Target: basic phospholipase A2 BP-II from Protobothrops flavoviridis.

Target sequence: SLVQLWKMIFQETGKEAAKNYGLYGCNCGVGRRGKPKDATDSCCYVHKCCYKKVTGCNPKMDSYSYSWKNKAIVCGEKNPPCLKQVCECDKAVAICLRENLGTYNKKYTIYPKPFCKKADTC

Starting nanobody, numbered sequentially along its chain: EVQLLESGGGEVQPGGSLRLSCAASGFPIFRYLMSWYRQAPGKQREWVSMIFYFDLANYAESVKGRFTISRDNAKNTLYLQMSSLRAEDTAVYYCAKDDEDDDDYEDYDEHYVWGQGTLVTVKP

The two are predicted to dock like this:
């Protein structure tokens, strides 16, 4: 679920997800996919493409099982297949965002979406 | 059905203030990126401001410090408080709702739902 994604992002990055990534660039948070502004935005582009492959559940509303073990996100083995996919999408973006904190750009935190250009297909 | 109805336009002296309203129906505004745009005579429609979660907002450079976007979720209404108005602010102002479902666009805003607009005239 969206709440679990926000928690994973906080666990990996130390940043509150809604404030720091809710409107970042062209892909992070609300809105359609767009041509990524930077590496952080690319993480979110890939995440939106990851969700597009999911069928049979609602990535934003349905909750999966995961744990925080040894400072790492571990998706539960007993998740239904669709929710396992959602969990892995969310884990991947949380890690990607952490890996790209060094180039996080405050100019993009609340990016004006009308300036975004159409993204390539997933 | 989704509808947006702007109001609050009118004539004002330079330096004056107006508050525009956009009453929304058919959807809860707190879930969507909401925007104000404007179109001066003979010009293309231009983005003015946007607002989303936790009142996170941004503004075009030409209006920063003079305009404030806000909303009242209980009334399902978006606002644009305009102050220090100038002649170049004269335009029809439009409220817009993003519709997140279509990635096949040439301009990001081409799939937005638009209101009919409200005219703001700043006297010379």
């Amino acid at each position: 679920s969206l709440v679990q994604l926000w928690k994973m992002i906080f666990q990996e990055t130390g940043k509150e997800a809604a404030k720091n990534y809710g409107l970042y660039g062209c892909n992070c948070g609300v809105g359609r996919r767009g041509k990524p502004k930077d590496a952080t935005d690319s993480c979110c582009y890939v995440h939106k493409c990851c969700y597009k492959k999911v069928t049979g559940c609602n990535p934003k509303m349905d909750s999966y099982s995961y744990s925080w073990k040894n400072k790492a996100i571990v998706c539960g083995e007993k998740n239904p297949p669709c929710l396992k996919q959602v969990c892995e999408c969310d884990k991947a973006v949380a890690i990607c965002l952490r890996e790209n904190l060094g180039t996080y750009n405050k100019k993009y935190t609340i990016y004006p979406k009308p300036f975004c250009k159409k993204a390539d297909t997933c | 059905e989704v509808q947006l109805l702007e109001s609050g336009g009118g004539e004002v002296q330079p330096g004056g203030s107006l508050r525009l309203s956009c009453a929304a129906s058919g959807f809860p505004i707190f879930r969507y990126l909401m925007s104000w745009y404007r179109q001066a005579p003979g010009k293309q429609r231009e983005w003015v401001s946007m607002i989303f979660y936790f009142d996170l907002a941004n503004y075009a450079e030409s209006v920063k410090g003079r305009f404030t976007i806000s909303r009242d979720n209980a009334k399902n209404t978006l606002y644009l408080q305009m102050s220090s108005l100038r002649a170049e602010d004269t335009a029809v102002y439009y409220c817009a709702k993003d519709d997140e479902d279509d990635d096949d666009y040439e301009d990001y805003d081409e799939h937005y739902v638009w209101g009919q607009g409200t005219l703001v005239t700043v006297k010379p």

All structures and binding outcomes here are predictions from a computed model of the interface, not measurements.

## Round 1: R31L and Y53F

Binder R31, in CDR1, has no steady target contact, while Y53, in CDR2, rests against target W6. What do R31L and Y53F do to predicted binding?

Result: Predicted binding is stronger, and this variant becomes the reference, the best design so far. F53 keeps target W6 and adds target L2, while binder L31 makes no steady contact. Removing the hydroxyl may suit this nonpolar patch, but either substitution could be responsible.

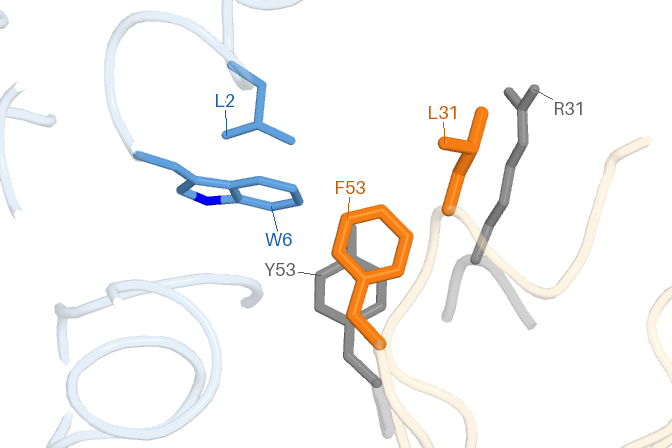
Y53F and R31L with target L2 and W6, showing old side chains in gray, new ones in orange and target residues in blue. These views use one predicted model apiece and draw its polar contacts as dashes; the text goes by what most predictions agree on, which may be fewer bonds.

## Round 2: D102Q and Y112Q

In the binder's CDR3, D102 and Y112 both lie against target R32, and D102 adds a salt bridge and a backbone hydrogen bond. How does D102Q with Y112Q compare?

Result: It ranks worse and is set aside. The variant cannot be placed confidently on the target, so losing a charge and a ring beside the arginine is only a possible explanation.

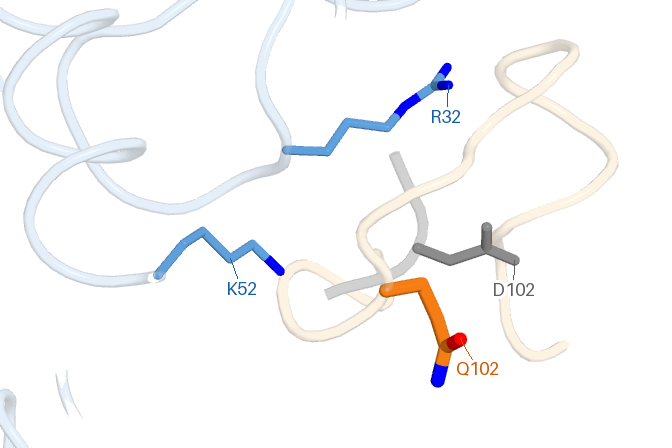
D102Q with target R32 and K52.

## Round 3: F53L and D102N

Binder F53 touches target L2 and W6, and binder D102 pairs with target R32. What follows from F53L and D102N?

Result: The pair is predicted to boost binding and is carried forward. L53 retains only target W6, and N102 just grazes target R32. These reduced contacts do not explain the gain, but neither the ring at 53 nor the charge at 102 appears essential.

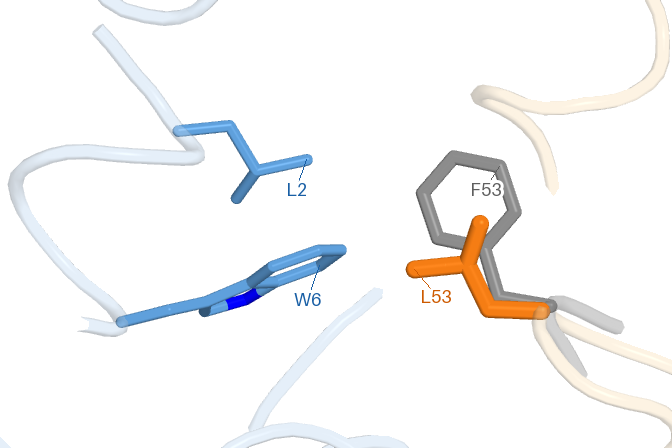
F53L with target L2 and W6.

## Round 4: N58G and E106S

Binder N58, in CDR2, hydrogen-bonds to the backbone of target I110, while E106, in CDR3, brushes target K118. How do N58G and E106S fare?

Result: Predicted binding is much weaker, so the reference stands. G58 hardly reaches target I110, S106 has no steady contact, and binder M50 loses target P112. Glycine has no side chain to offer a hydrogen bond, a likely cost, though the lost acid may also matter.

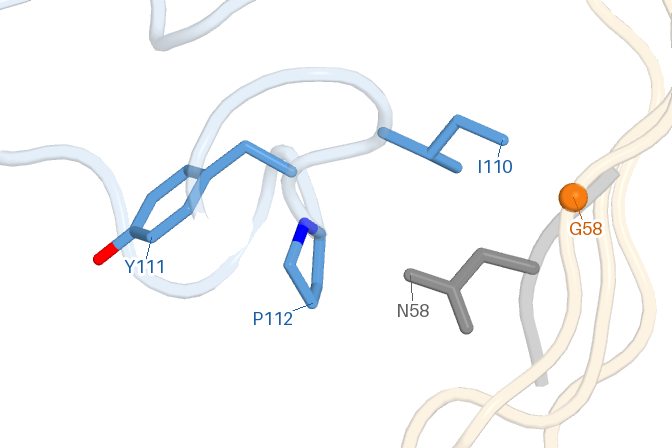
N58G with target I110, Y111 and P112.

## Round 5: F52G and D104N

Binder F52, in CDR2, covers target G22, L23 and V30, while D104, in CDR3, skims target K118. What happens with F52G and D104N?

Result: The variant ranks far better and becomes the reference. G52 only grazes target L23 and V30, and N104 stays marginal. Binder L53 now reaches target V30 and binder E106 forms a salt bridge with target K118, although binder D98 and D99 lose their bonds to target R32. Removing the ring may let neighboring residues settle closer, but the two substitutions cannot be separated.

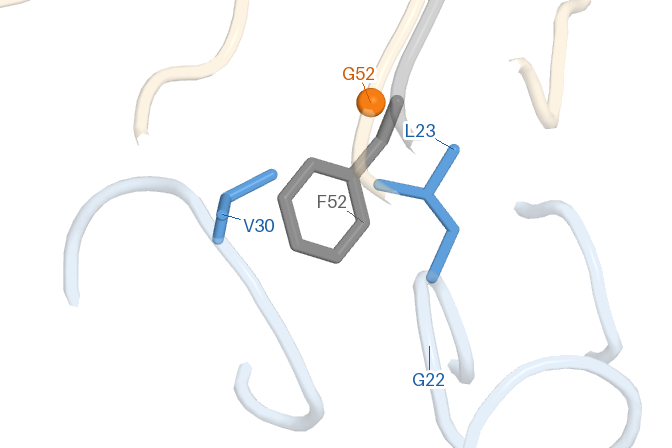
F52G with target G22, L23 and V30.

## Round 6: M50V and D98Y

Binder M50, in CDR2, sits against target P112 and K113, and D98, in CDR3, lightly touches target G31 and R32. Where does M50V with D98Y rank?

Result: It ranks far worse, and neither substitution is kept. No reliable pose emerges. Valine may be too short to replace methionine, or tyrosine may fit poorly where a small acid sat.

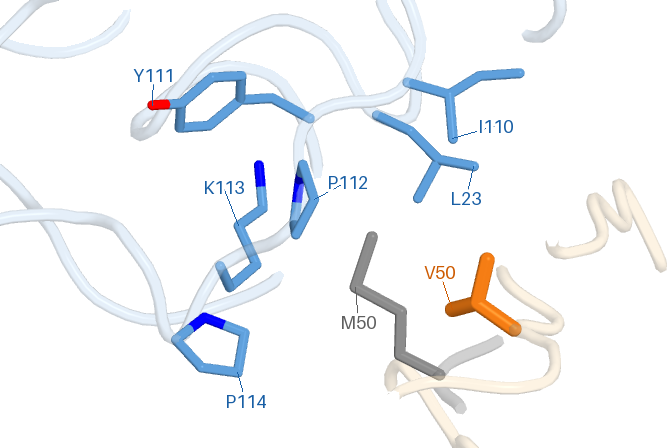
M50V with target L23 and I110 through P114.

## Round 7: L53E and E106D

Binder L53 contacts target W6 and V30, and binder E106 pairs with target K118. What is the effect of L53E and E106D?

Result: Predicted binding is about the same, and the reference is retained. E53 gives up target W6 but meets target G29 and V30, hydrogen-bonding to the latter's backbone. D106 preserves the salt bridge. The new contacts plausibly offset the lost one.

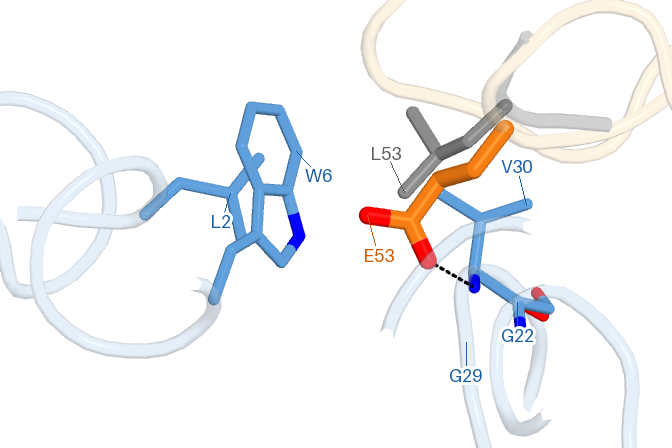
L53E with target W6, G29 and V30.

## Round 8: E100R and D103Y

In CDR3, binder E100 forms a salt bridge with target K60, as binder D103 does with target R33 and K52. They also hydrogen-bond to the target backbone at G31 and R33, respectively. What do E100R and D103Y do?

Result: They are predicted to diminish binding sharply and are dropped. The pose is too uncertain to read contacts from. Removing two acids and adding a positive charge probably suits this basic surface poorly.

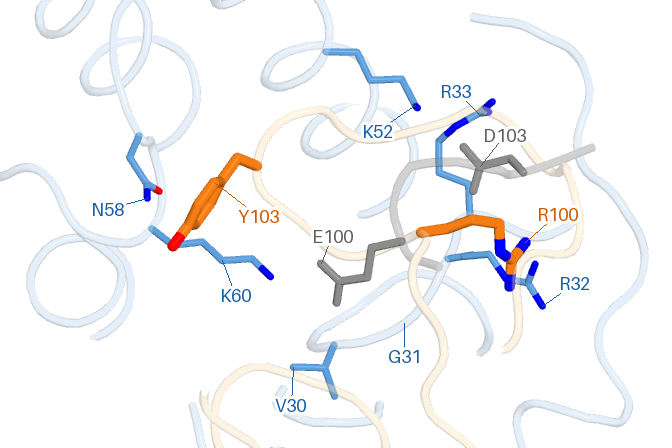
E100R and D103Y laid onto the reference pose, with target G31, R33, K52 and K60.

## Round 9: N58L and Y108E

Binder N58 bonds to the backbone of target I110. Binder Y108, in CDR3, makes two hydrogen bonds with target R32 and nestles among target R32, K113, P114 and C116. How do N58L and Y108E compare?

Result: Predicted binding is weaker, leaving the reference in place. L58 touches target I110 and P112 without the hydrogen bond, and E108 has only a salt bridge to target R32. One charge pair seems a poor exchange for the ring's broad contact, though either substitution could carry the cost.

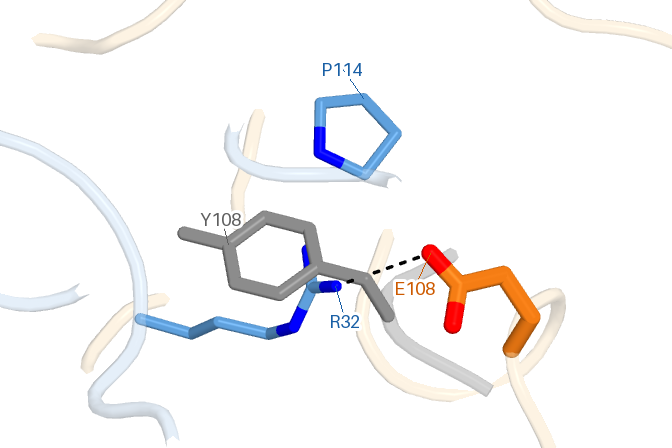
Y108E with target R32 and P114, the reference binder laid onto the variant's pose.

## Round 10: Y32G and Y105F

Binder Y32, in CDR1, grazes target V30. Binder Y105, in CDR3, lies against target R32, K117 and K118 and hydrogen-bonds to the backbone of target R33. What comes of Y32G and Y105F?

Result: The variant ranks worse and is not kept. G32 still grazes target V30, and F105 preserves the packing but loses the hydrogen bond. This suggests that the Y105 hydroxyl matters, although glycine could also loosen CDR1.

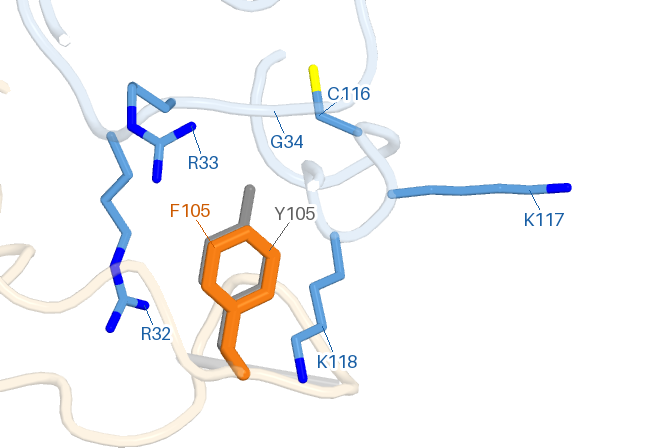
Y105F with target R32, R33, K117 and K118.

## Round 11: D101L and Y108T

Binder D101, in CDR3, brushes target K52, while binder Y108 spans target R32, K113, P114 and C116. How does predicted binding respond to D101L and Y108T?

Result: It is weaker, and the reference holds. L101 remains peripheral, T108 has no steady contact, and binder N102 and D103 each lose a hydrogen bond. Threonine is probably too small to bridge the two target segments as tyrosine does, though D101L may contribute.

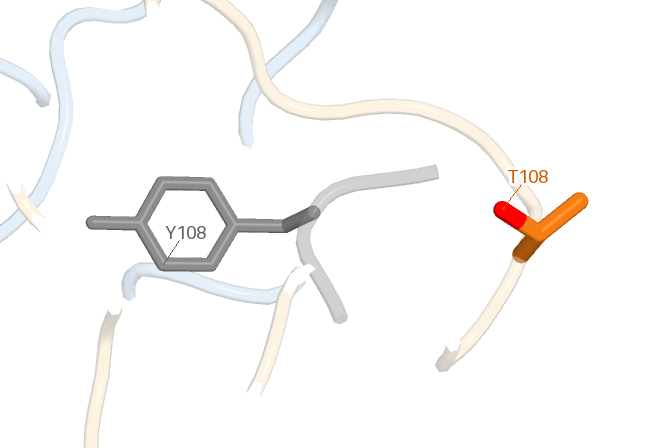
Y108T, with the reference binder laid onto the variant's pose.

## Round 12: D98H and Y105W

Binder D98 lightly touches target G31 and R32, while binder Y105 engages target R32, R33, K117 and K118. Where do D98H and Y105W place the design?

Result: It ranks far worse, so both are discarded. H98 only skims target P114, W105 makes no steady contact, and the salt bridge from binder E106 to target K118 disappears. Tryptophan may not fit the tyrosine's site, and losing the acid at 98 may disturb the loop.

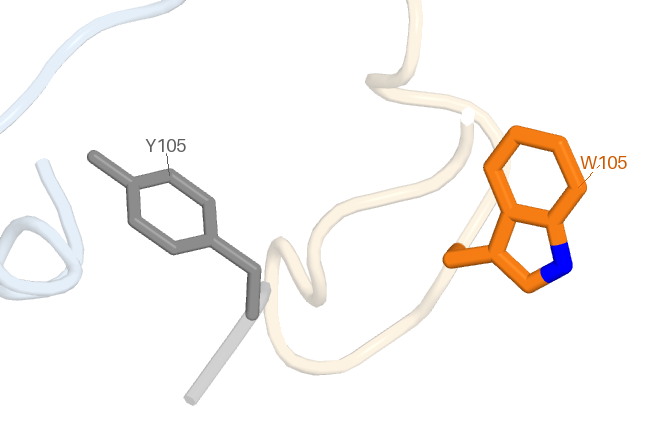
Y105W, with the reference binder laid onto the variant's pose.

## Round 13: M50Y and E100D

Binder M50 meets target P112 and K113, and binder E100 bonds to target G31 and K60. What is the outcome of M50Y with E100D?

Result: Predicted binding is much weaker, and the reference is unchanged. Y50 adds target L23, P114 and a hydrogen bond to the backbone of target Y111, while D100 keeps the glutamate's contacts. Binder L33 loses target K113, and binder Y105 loses target K117. The contacts hardly explain so large a drop; crowding by the ring or strain from the shorter acid is possible.

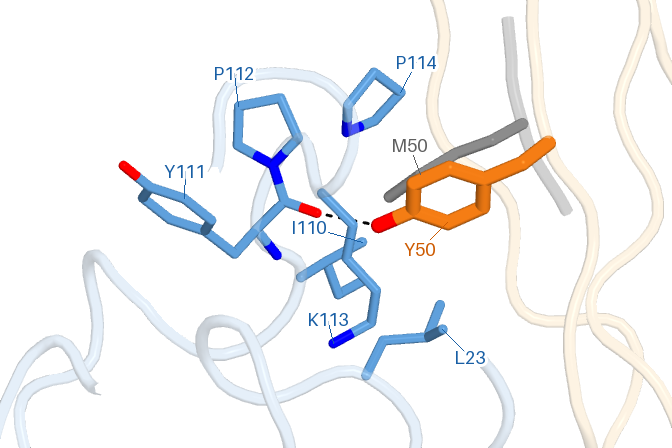
M50Y with target L23 and I110 through P114.

## Round 14: D98N and Y112I

Binder D98 sits at the edge of target G31 and R32, and binder Y112 rests on that arginine. How do D98N and Y112I fare?

Result: Together they are predicted to diminish binding greatly, and neither is retained. Both new residues merely brush target R32, and binder N102 and Y108 each lose a hydrogen bond to it. The acid, the ring or both may help organize CDR3 around this arginine.

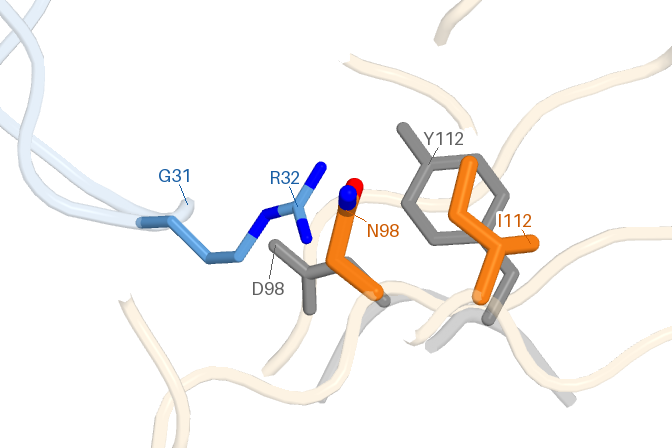
D98N and Y112I with target G31 and R32.

## Round 15: M50W and E110D

Binder M50 contacts target P112 and K113, while the backbone of binder E110, in CDR3, hydrogen-bonds to target R32. What follows from M50W and E110D?

Result: The variant ranks far worse and is set aside. D110 keeps the backbone bond. W50 touches target L23, P112 and P114 but not K113, and binder L33, L56 and D103 each lose an interaction. The bulky ring may displace its neighbors, although E110D is not tested alone.

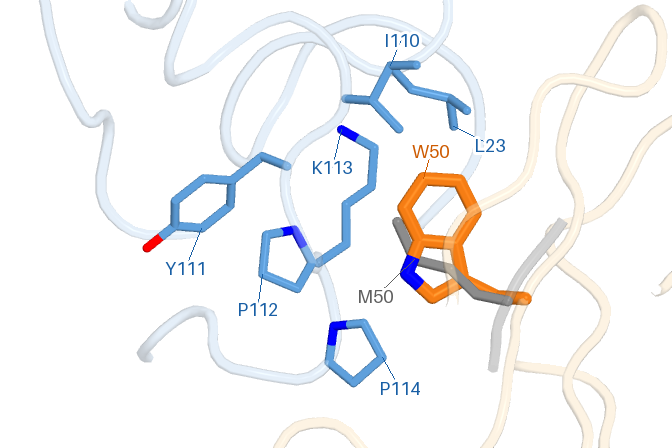
M50W with target L23 and I110 through P114.

## What the predictions favor

The best design is the round 5 variant, which ranks far better than the start and carries R31L, F52G, Y53L, D102N and D104N. Its interface is predicted with moderate confidence.

Final sequence: EVQLLESGGGEVQPGGSLRLSCAASGFPIFLYLMSWYRQAPGKQREWVSMIGLFDLANYAESVKGRFTISRDNAKNTLYLQMSSLRAEDTAVYYCAKDDEDNDNYEDYDEHYVWGQGTLVTVKP

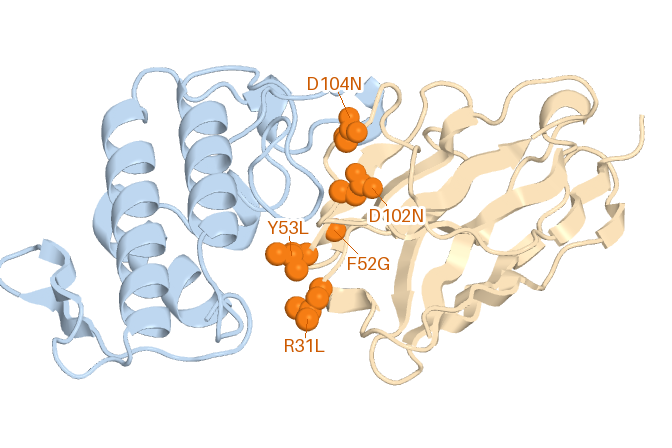
The final complex, with the target in pale blue, the binder in pale orange and side chains that differ from the start as orange spheres.

Because substitutions come in pairs, preferences at single positions are inferences. The predictions favor an acidic, tyrosine-rich CDR3 against the target's basic surface. Binder E100 pairs with target K60, binder D103 with target R33 and K52, and either acid at binder 106 with target K118. Binder Y105, Y108 and Y112 surround target R32, with the first two also hydrogen-bonding to the target backbone. Aspartate is favored at binder 98 despite little direct contact, whereas 102 and 104 accept neutral asparagine.

Outside CDR3, binder L33, W47, F54 and L56 supply nonpolar packing, though none is varied. Along target I110 to K113, the predictions favor a flexible methionine at binder 50 and a hydrogen-bonding asparagine at 58. Glycine suits binder 52, and 53 tolerates leucine or glutamate.

The binder changes they disfavor are valine or large rings at 50, glycine or leucine at 58, loss of the acids at 98, 100 and 103, and replacement of the tyrosines at 105, 108 and 112.